Designing a nanobody against a helix and strand of thiamine-phosphate pyrophosphorylase

This site on thiamine-phosphate pyrophosphorylase from Alphaproteobacteria posed a mixed chemical problem. A helix displayed acidic and hydrophobic side chains close together, while a neighboring strand offered both greasy surface and polar backbone. A binder had to cover the nonpolar parts without leaving buried polar groups unpaired.

Target sequence: MKLDPFYLIVDNADWVERLVPLGIKLIQLRMKNKNIEIINHHIKRAKNICDKFGAQLVINDYWKIAIDEKCDFIHLGQEDLCNADIPAIRKNGIKFGLSTHDEHELDISMSVSPEYIALGPIYPTILKK

Starting nanobody: EVQLVESGGGLVQPGGSLRLSCAASDYLSNILVIGWYRQAPGKGREFVAAIYSSGRTNYADSVKGRFTISRDNSKNTVYLQMNSLRAEDTAVYYCAALDKTRGTILYWGQGTQVTVSS

This is the structural model for those sequences.
Amino acid sequence: MKLDPFYLIVDNADWVERLVPLGIKLIQLRMKNKNIEIINHHIKRAKNICDKFGAQLVINDYWKIAIDEKCDFIHLGQEDLCNADIPAIRKNGIKFGLSTHDEHELDISMSVSPEYIALGPIYPTILKK
Amino acid sequence: EVQLVESGGGLVQPGGSLRLSCAASDYLSNILVIGWYRQAPGKGREFVAAIYSSGRTNYADSVKGRFTISRDNSKNTVYLQMNSLRAEDTAVYYCAALDKTRGTILYWGQGTQVTVSS
């Protein structure tokens, strides 16, 4: 799989709905709100618009919701990786990328065969409302 | 972009040996880590071994003591020496590299087939 080199990270579906019709092809929804109903609502909205325009949506952290909503790409940090059911994620056809900050985390990441590995703070853009 | 070409696969009897090569299009000094993975029919991709730019190595438990990963900087090539091969080692073997300066994407080779059969 080939990732678009322009990879945006946004913290709500409003940004996804605004930017995807303008031609953004790869976008991560990264929400730190623990209210599961709000997160699920935003993921549904983001998936709908990304599907409509053929953009790749990446869901940060919430792999259970990604399975339930039939998303196909997630991003995990090392803590989330530790708690994630990787076999279930793969069984549902979900690809994933990982964050790493040192060689120990890189060893772990290499061992699970992710789609990509991000080194330190190398995300190109984070937008907030 | 780093291009990777695997070679050295083939048919070998149980207990035999093979050496796989992964030739990189960039200097190995620009690559943070090169790893070997394998995929048997109907199975997911499995980590085998990795070698870092520092020379440090890491191995999957299933291959420790039988496989050795090494590098030759003058040839921009990483090797996987596979000894005491077993039927369960049968798979397509892939190398993958993570670039030091653009460590966002793993670059993958095309794969080389290893078949262990009597």

Numbering runs sequentially along each chain, not by an antibody scheme. All structures were computed, and every statement about binding comes from a prediction rather than a measurement.

At the start, the binder's CDR2 residues Tyr52 and Arg56 faced the target's Glu103 and Asp107. Binder Val33, Tyr37 and Phe47 gathered around target Met110, and CDR3 reached the strand at target Ile117 and Leu119. Each trial edited the current lead, initially this design.

Trial 1 made I105P in CDR3, where isoleucine grazed the target's Tyr116 and Ile117. The bottom line was that predicted binding was about the same, so the edit was dropped. Proline brushed target Leu3, Glu115 and Tyr116, and binder Leu106 gained a backbone hydrogen bond with Glu115, apparently to little benefit.

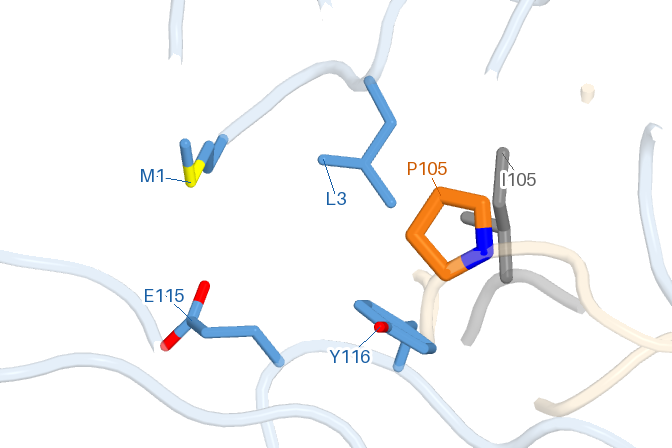
I105P near target Met1, Leu3, Glu115 and Tyr116, with the old side chain gray, the new one orange and target residues blue. Here and below, any dashes link polar atoms that lie close in one sampled model; the text goes by what most predictions agree on, which may be fewer bonds.

Trial 2 combined R102P and T104S in CDR3. Arg102 had no steady contact, and Thr104 shared a backbone hydrogen bond with target Ile117. Per the model, the pair enhanced recognition and became the current lead. Pro102 grazed target Leu119, while binder Gly103 and Ser104 both bonded to its backbone. Better pairing with the strand may explain the gain, though neither edit was tested alone.

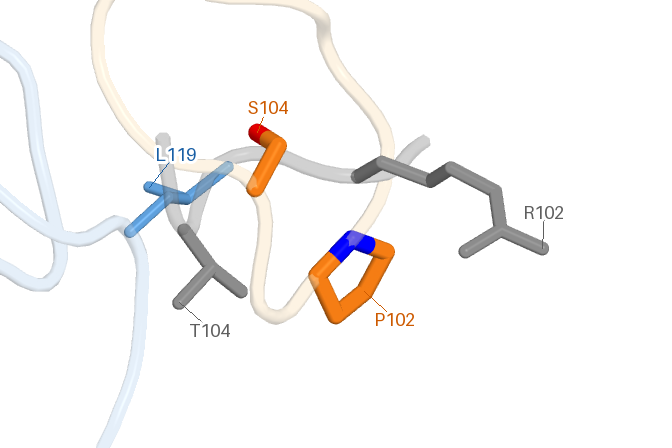
R102P and T104S near target Leu119, with the old binder laid onto the new pose.

Trial 3 tried R56I and N58F in CDR2. Arg56 formed salt bridges with the target's Glu103 and Asp107, and Asn58 lightly touched Asp107. So edited, the binder was expected to bind far less strongly and was discarded. No reliable pose emerged. Two hydrophobic side chains probably made poor partners for the carboxylates.

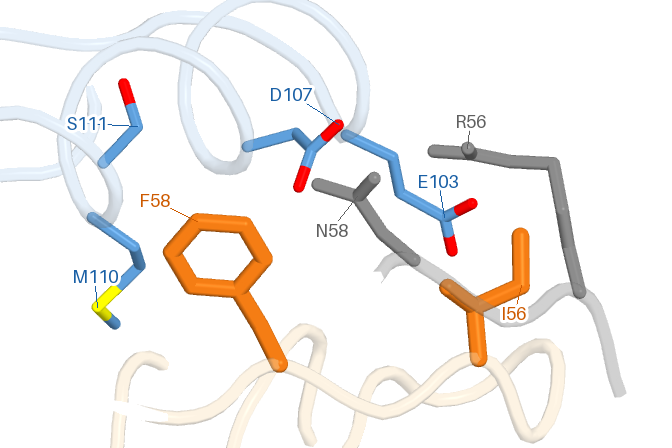
R56I and N58F with target Glu103, Asp107, Met110 and Ser111.

Trial 4 made I105L, replacing a side chain that now rested on target Leu3, Tyr116 and Ala118. With leucine, the modelled binder held the target about as firmly, and the lead stood. Of those contacts only Ala118 remained, which suggested that isoleucine's exact packing mattered little.

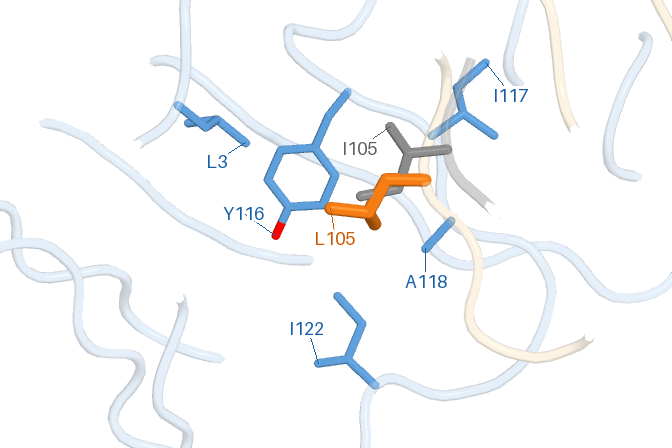
I105L with target Leu3, Tyr116, Ile117, Ala118 and Ile122.

Trial 5 paired P102R with I105V. Pro102 skimmed target Leu119, and Ile105 lay against target Leu3, Tyr116 and Ala118. Following these edits, predicted binding was less tight, and neither was kept. Arginine bonded to the Leu119 backbone and valine met target Met1 and Leu3, but the pose shifted and binder Arg45, Ala50 and Tyr52 each lost an interaction. Losing proline's rigidity may have contributed.

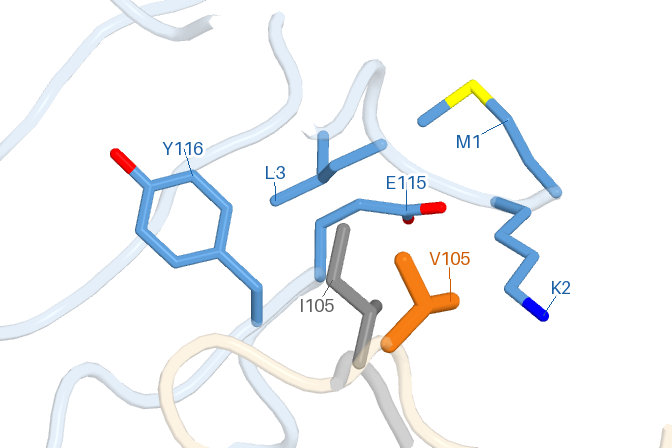
I105V with target Met1, Lys2, Leu3, Glu115 and Tyr116, the old binder laid onto the new pose.

Trial 6 turned to CDR1 with L32V and V33F. Leu32 sat against the target's Leu106 and Leu119, and Val33 against Met110. Relative to the current lead, computed binding deteriorated sharply, and the pair was dropped. The complex could not be placed with confidence. Valine may have been too short, phenylalanine too bulky, or both.

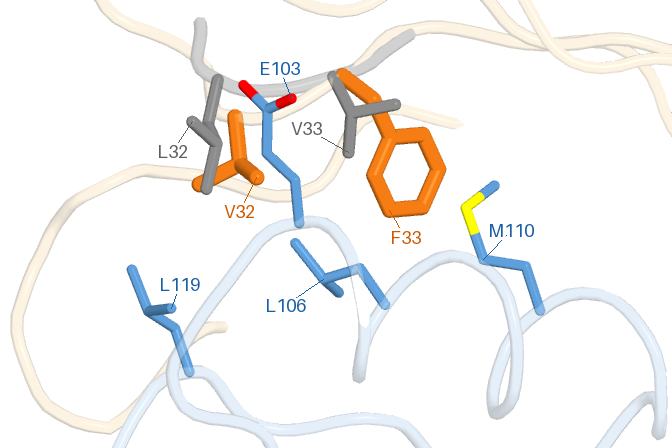
L32V and V33F with target Glu103, Leu106, Met110 and Leu119, the variant laid onto the earlier pose.

Trial 7 introduced T101I and G103I in CDR3. Thr101 grazed target Leu119, and Gly103 bonded to its backbone. The upshot was improved predicted binding and a new lead. The pose shifted, with Ile103 lying on target Tyr116 and Ala118 and Ile101 still only brushing Leu119. Binder Pro102 and Ser104 now paired with the backbone of target Leu119 and Ile117, respectively. Covering the strand's hydrophobic face plausibly outweighed the contacts that binder Phe47 and Ala50 lost with target Met110.

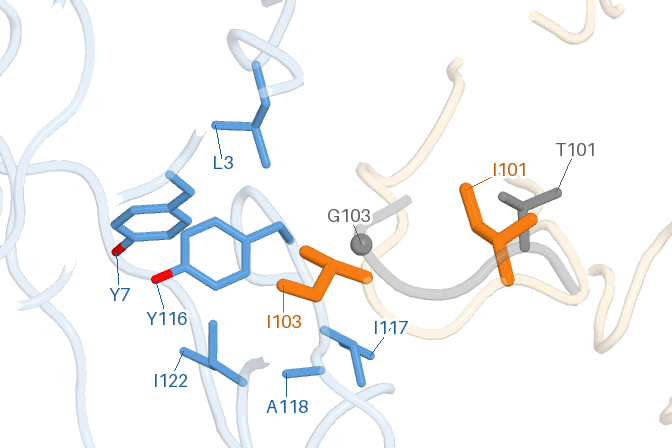
T101I and G103I with target Leu3, Tyr7, Tyr116, Ile117, Ala118 and Ile122, the old binder laid onto the new pose.

Trial 8 tested Y52I alone. The tyrosine covered target Leu106 and Asp107 and hydrogen-bonded to the latter. According to the model, the edit severely impaired recognition, so tyrosine stayed. No dependable pose was found. Isoleucine offers neither a broad ring nor a hydroxyl, and this partly greasy, partly acidic spot probably called for both.

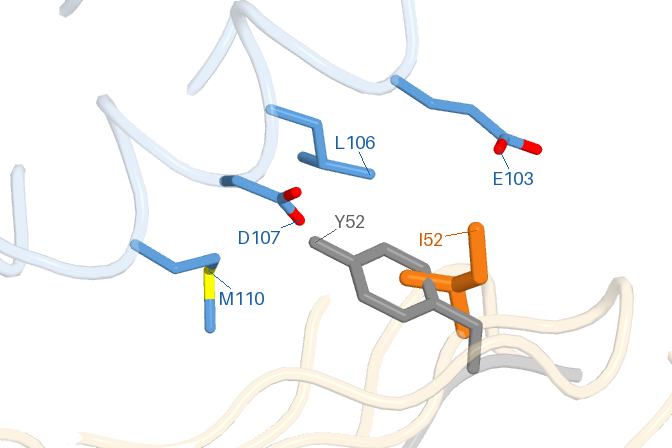
Y52I with target Glu103, Leu106, Asp107 and Met110.

Trial 9 combined I101T and I105T. Ile101 had marginal contact with target Leu119, and Ile105 leaned on target Leu3. Edited this way, the binder was predicted to bind less strongly and was set aside. The threonines kept those contacts, but binder Leu106 lost its backbone bond with target Glu115, and binder Trp108 left target Ser113. That end of CDR3 may have become less well seated.

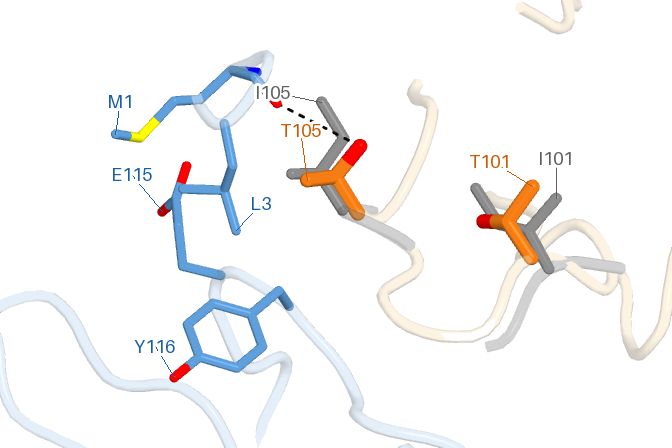
I101T and I105T with target Met1, Leu3, Glu115 and Tyr116.

Trial 10 made R56K and I101L. Arg56 lay against target Glu103 and bridged it and Asp107, while Ile101 skimmed target Leu119. With these edits, the modelled binder held the target far less firmly, and the lead was unchanged. Leucine still skimmed Leu119, but lysine reached only Asp107. Arginine's broad guanidinium probably spanned two acids better than a single amine could, although I101L may have shared the blame.

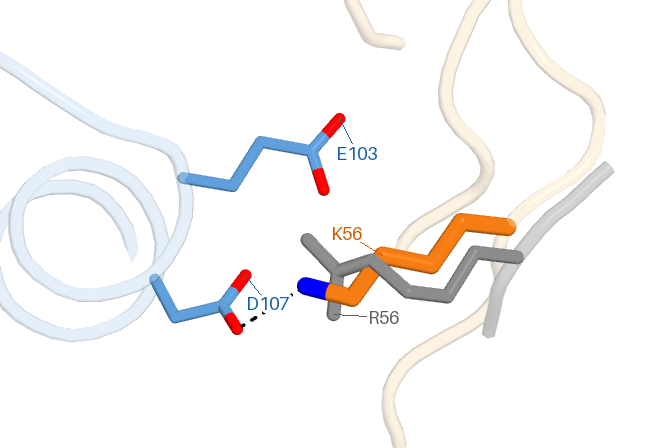
R56K with target Glu103 and Asp107.

Trial 11 revisited I105P, with the isoleucine now resting on target Leu3. Following this edit, the binder was expected to bind more tightly and became the current lead. Proline only brushed target Met1, Glu115 and Tyr116, so contacts did not explain the gain. It may have stiffened the remodelled CDR3 in a useful shape. Its neutral showing in trial 1 illustrated how an edit's value can depend on its neighbors.

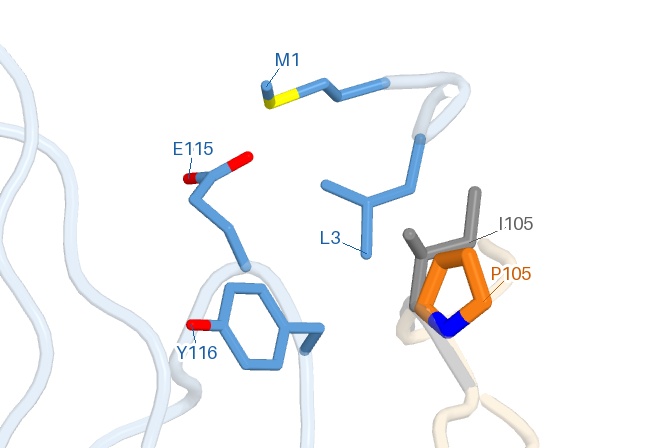
I105P with target Met1, Leu3, Glu115 and Tyr116.

Trial 12 tried S104M and L106W. Ser104 paired with the target's Ile117 backbone, while binder Leu106 touched target Met110, Ser113 and Pro114 and bonded to the Glu115 backbone. Against the current lead, predicted binding fell steeply, and both edits were dropped. Methionine kept its backbone bond and added packing on target Ile117 and Leu119. Tryptophan kept Met110 but traded the Glu115 bond for one to Pro114, and binder Tyr37 and Phe47 lost contacts. The added bulk may have disturbed the fit.

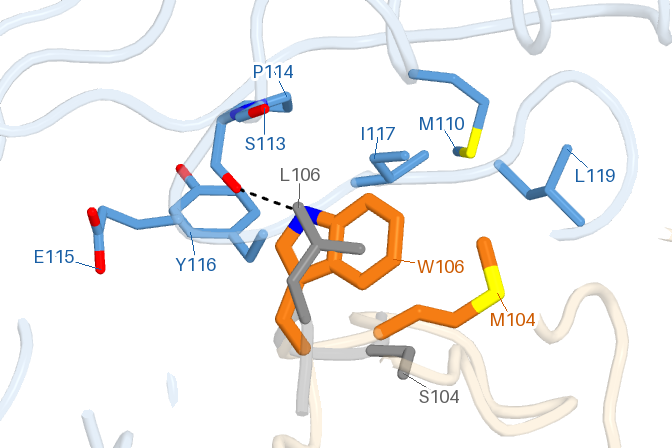
S104M and L106W with target Met110, Ser113, Pro114, Glu115, Tyr116, Ile117 and Leu119.

Trial 13 made L98A, shortening a CDR3 side chain that sat on target Ile117. The net result was essentially unaffected predicted binding, and leucine was retained. Alanine hardly reached Ile117, while binder Ile103 picked up target Tyr7. Either the leucine contributed little or small adjustments compensated.

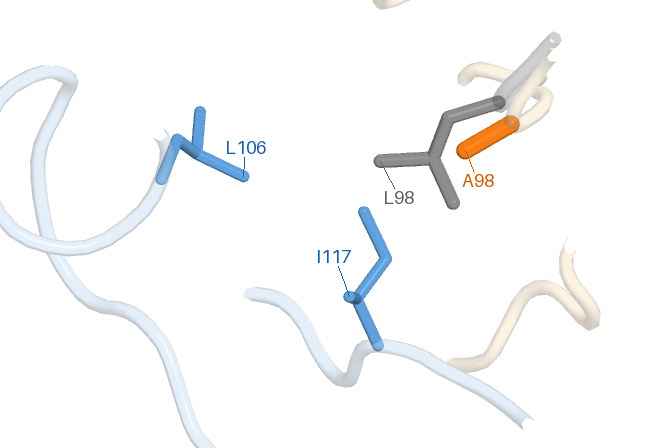
L98A with target Leu106 and Ile117.

Trial 14 paired V33I with D99L. Val33 touched target Met110, and Asp99 in CDR3 had no lasting contact. Per the model, recognition improved, making this the current lead. Ile33 reached target Leu106 as well as Met110, Leu99 grazed target Leu119, and binder Tyr52 gained packing and a hydrogen bond with target Glu103. Fuller coverage of the helix, or removal of a charge near a hydrophobic surface, could have been responsible.

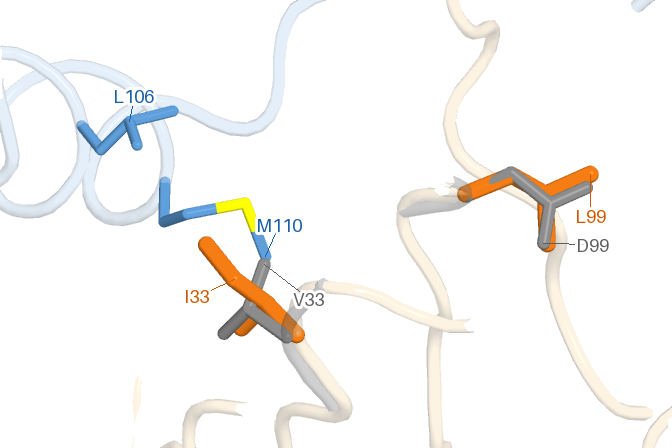
V33I and D99L with target Leu106 and Met110.

Trial 15 tested Y52R and N58L. Tyr52 lay across target Glu103, Leu106 and Asp107, hydrogen-bonding to both acidic residues, and Asn58 rested on Asp107. With these substitutions, the binder was predicted to bind less strongly, and they were not kept. Arg52 formed salt bridges with both acids but lost target Leu106, while Leu58 stayed against Asp107. Extra charge apparently could not replace the ring's packing, though leucine beside an acid may also have cost something.

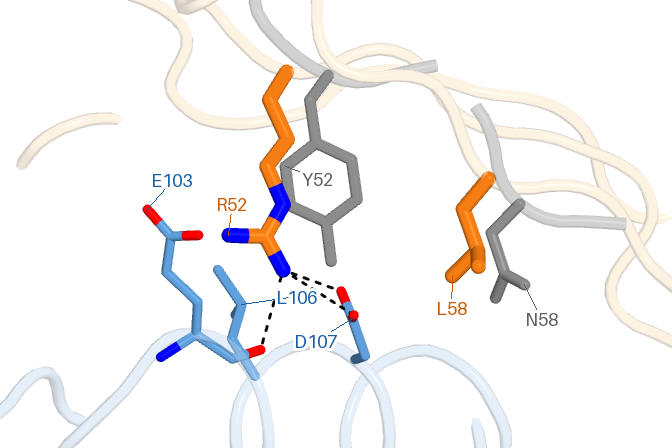
Y52R and N58L with target Glu103, Leu106 and Asp107.

Trial 16 made P102W and S104T, at residues paired with the backbone of target Leu119 and Ile117, respectively. With these edits, the modelled binder held the target far less firmly, and the lead stood. Both bonds survived, so the contacts left the drop unexplained. As both edits reversed choices made in trial 2, a change in loop conformation was one possibility.

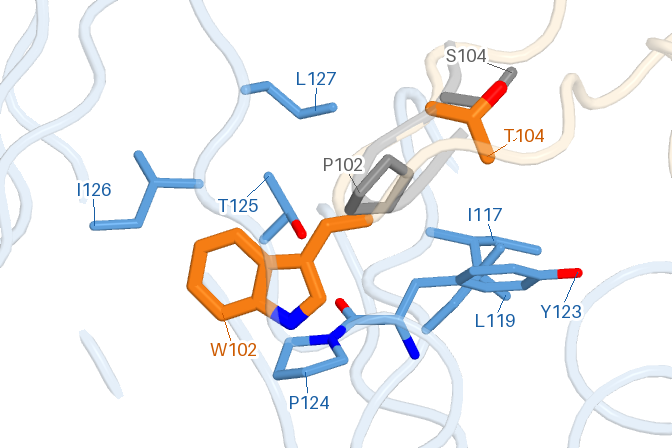
P102W and S104T with target Ile117, Leu119, Tyr123, Pro124, Thr125, Ile126 and Leu127.

The best design overall came from trial 14 and carried V33I, D99L, T101I, R102P, G103I, T104S and I105P. Its predicted binding was far better than the starting design's, with a confidently modelled interface.

Final sequence: EVQLVESGGGLVQPGGSLRLSCAASDYLSNILIIGWYRQAPGKGREFVAAIYSSGRTNYADSVKGRFTISRDNSKNTVYLQMNSLRAEDTAVYYCAALLKIPISPLYWGQGTQVTVSS

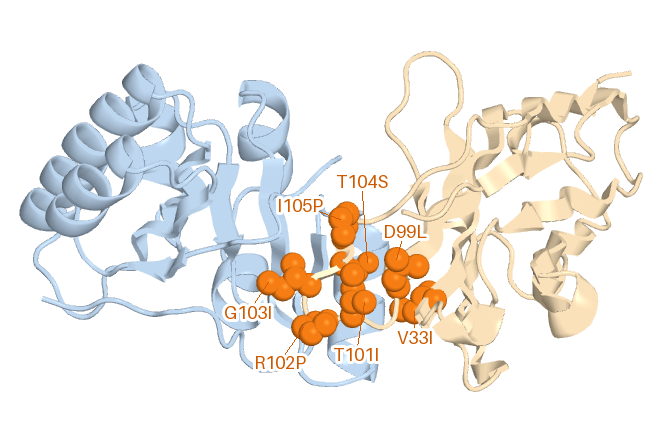
The final complex, with the target pale blue, the binder pale orange and side chains that differ from the start as orange spheres.

At the helix, the predictions favored binder Tyr52 to combine packing with hydrogen bonds, and Arg56 to span target Glu103 and Asp107. They favored aliphatic residues at binder positions 32 and 33 over the target's Leu106, Met110 and Leu119, with framework Tyr37 also holding Met110. Along the strand, they favored backbone pairing from binder Pro102, Ser104 and Leu106 to target Leu119, Ile117 and Glu115, with hydrophobic Ile103 over target Tyr7, Tyr116 and Ala118. Proline at binder position 105 helped in the remodelled loop, while position 98 tolerated a smaller side chain.

The predictions argued against replacing Tyr52 or Arg56, even with a positively charged substitute, and against bulky residues at binder positions 33, 102, 104 and 106. Apart from Y52I, those warnings came from paired edits, so the blame on any single position remained an inference.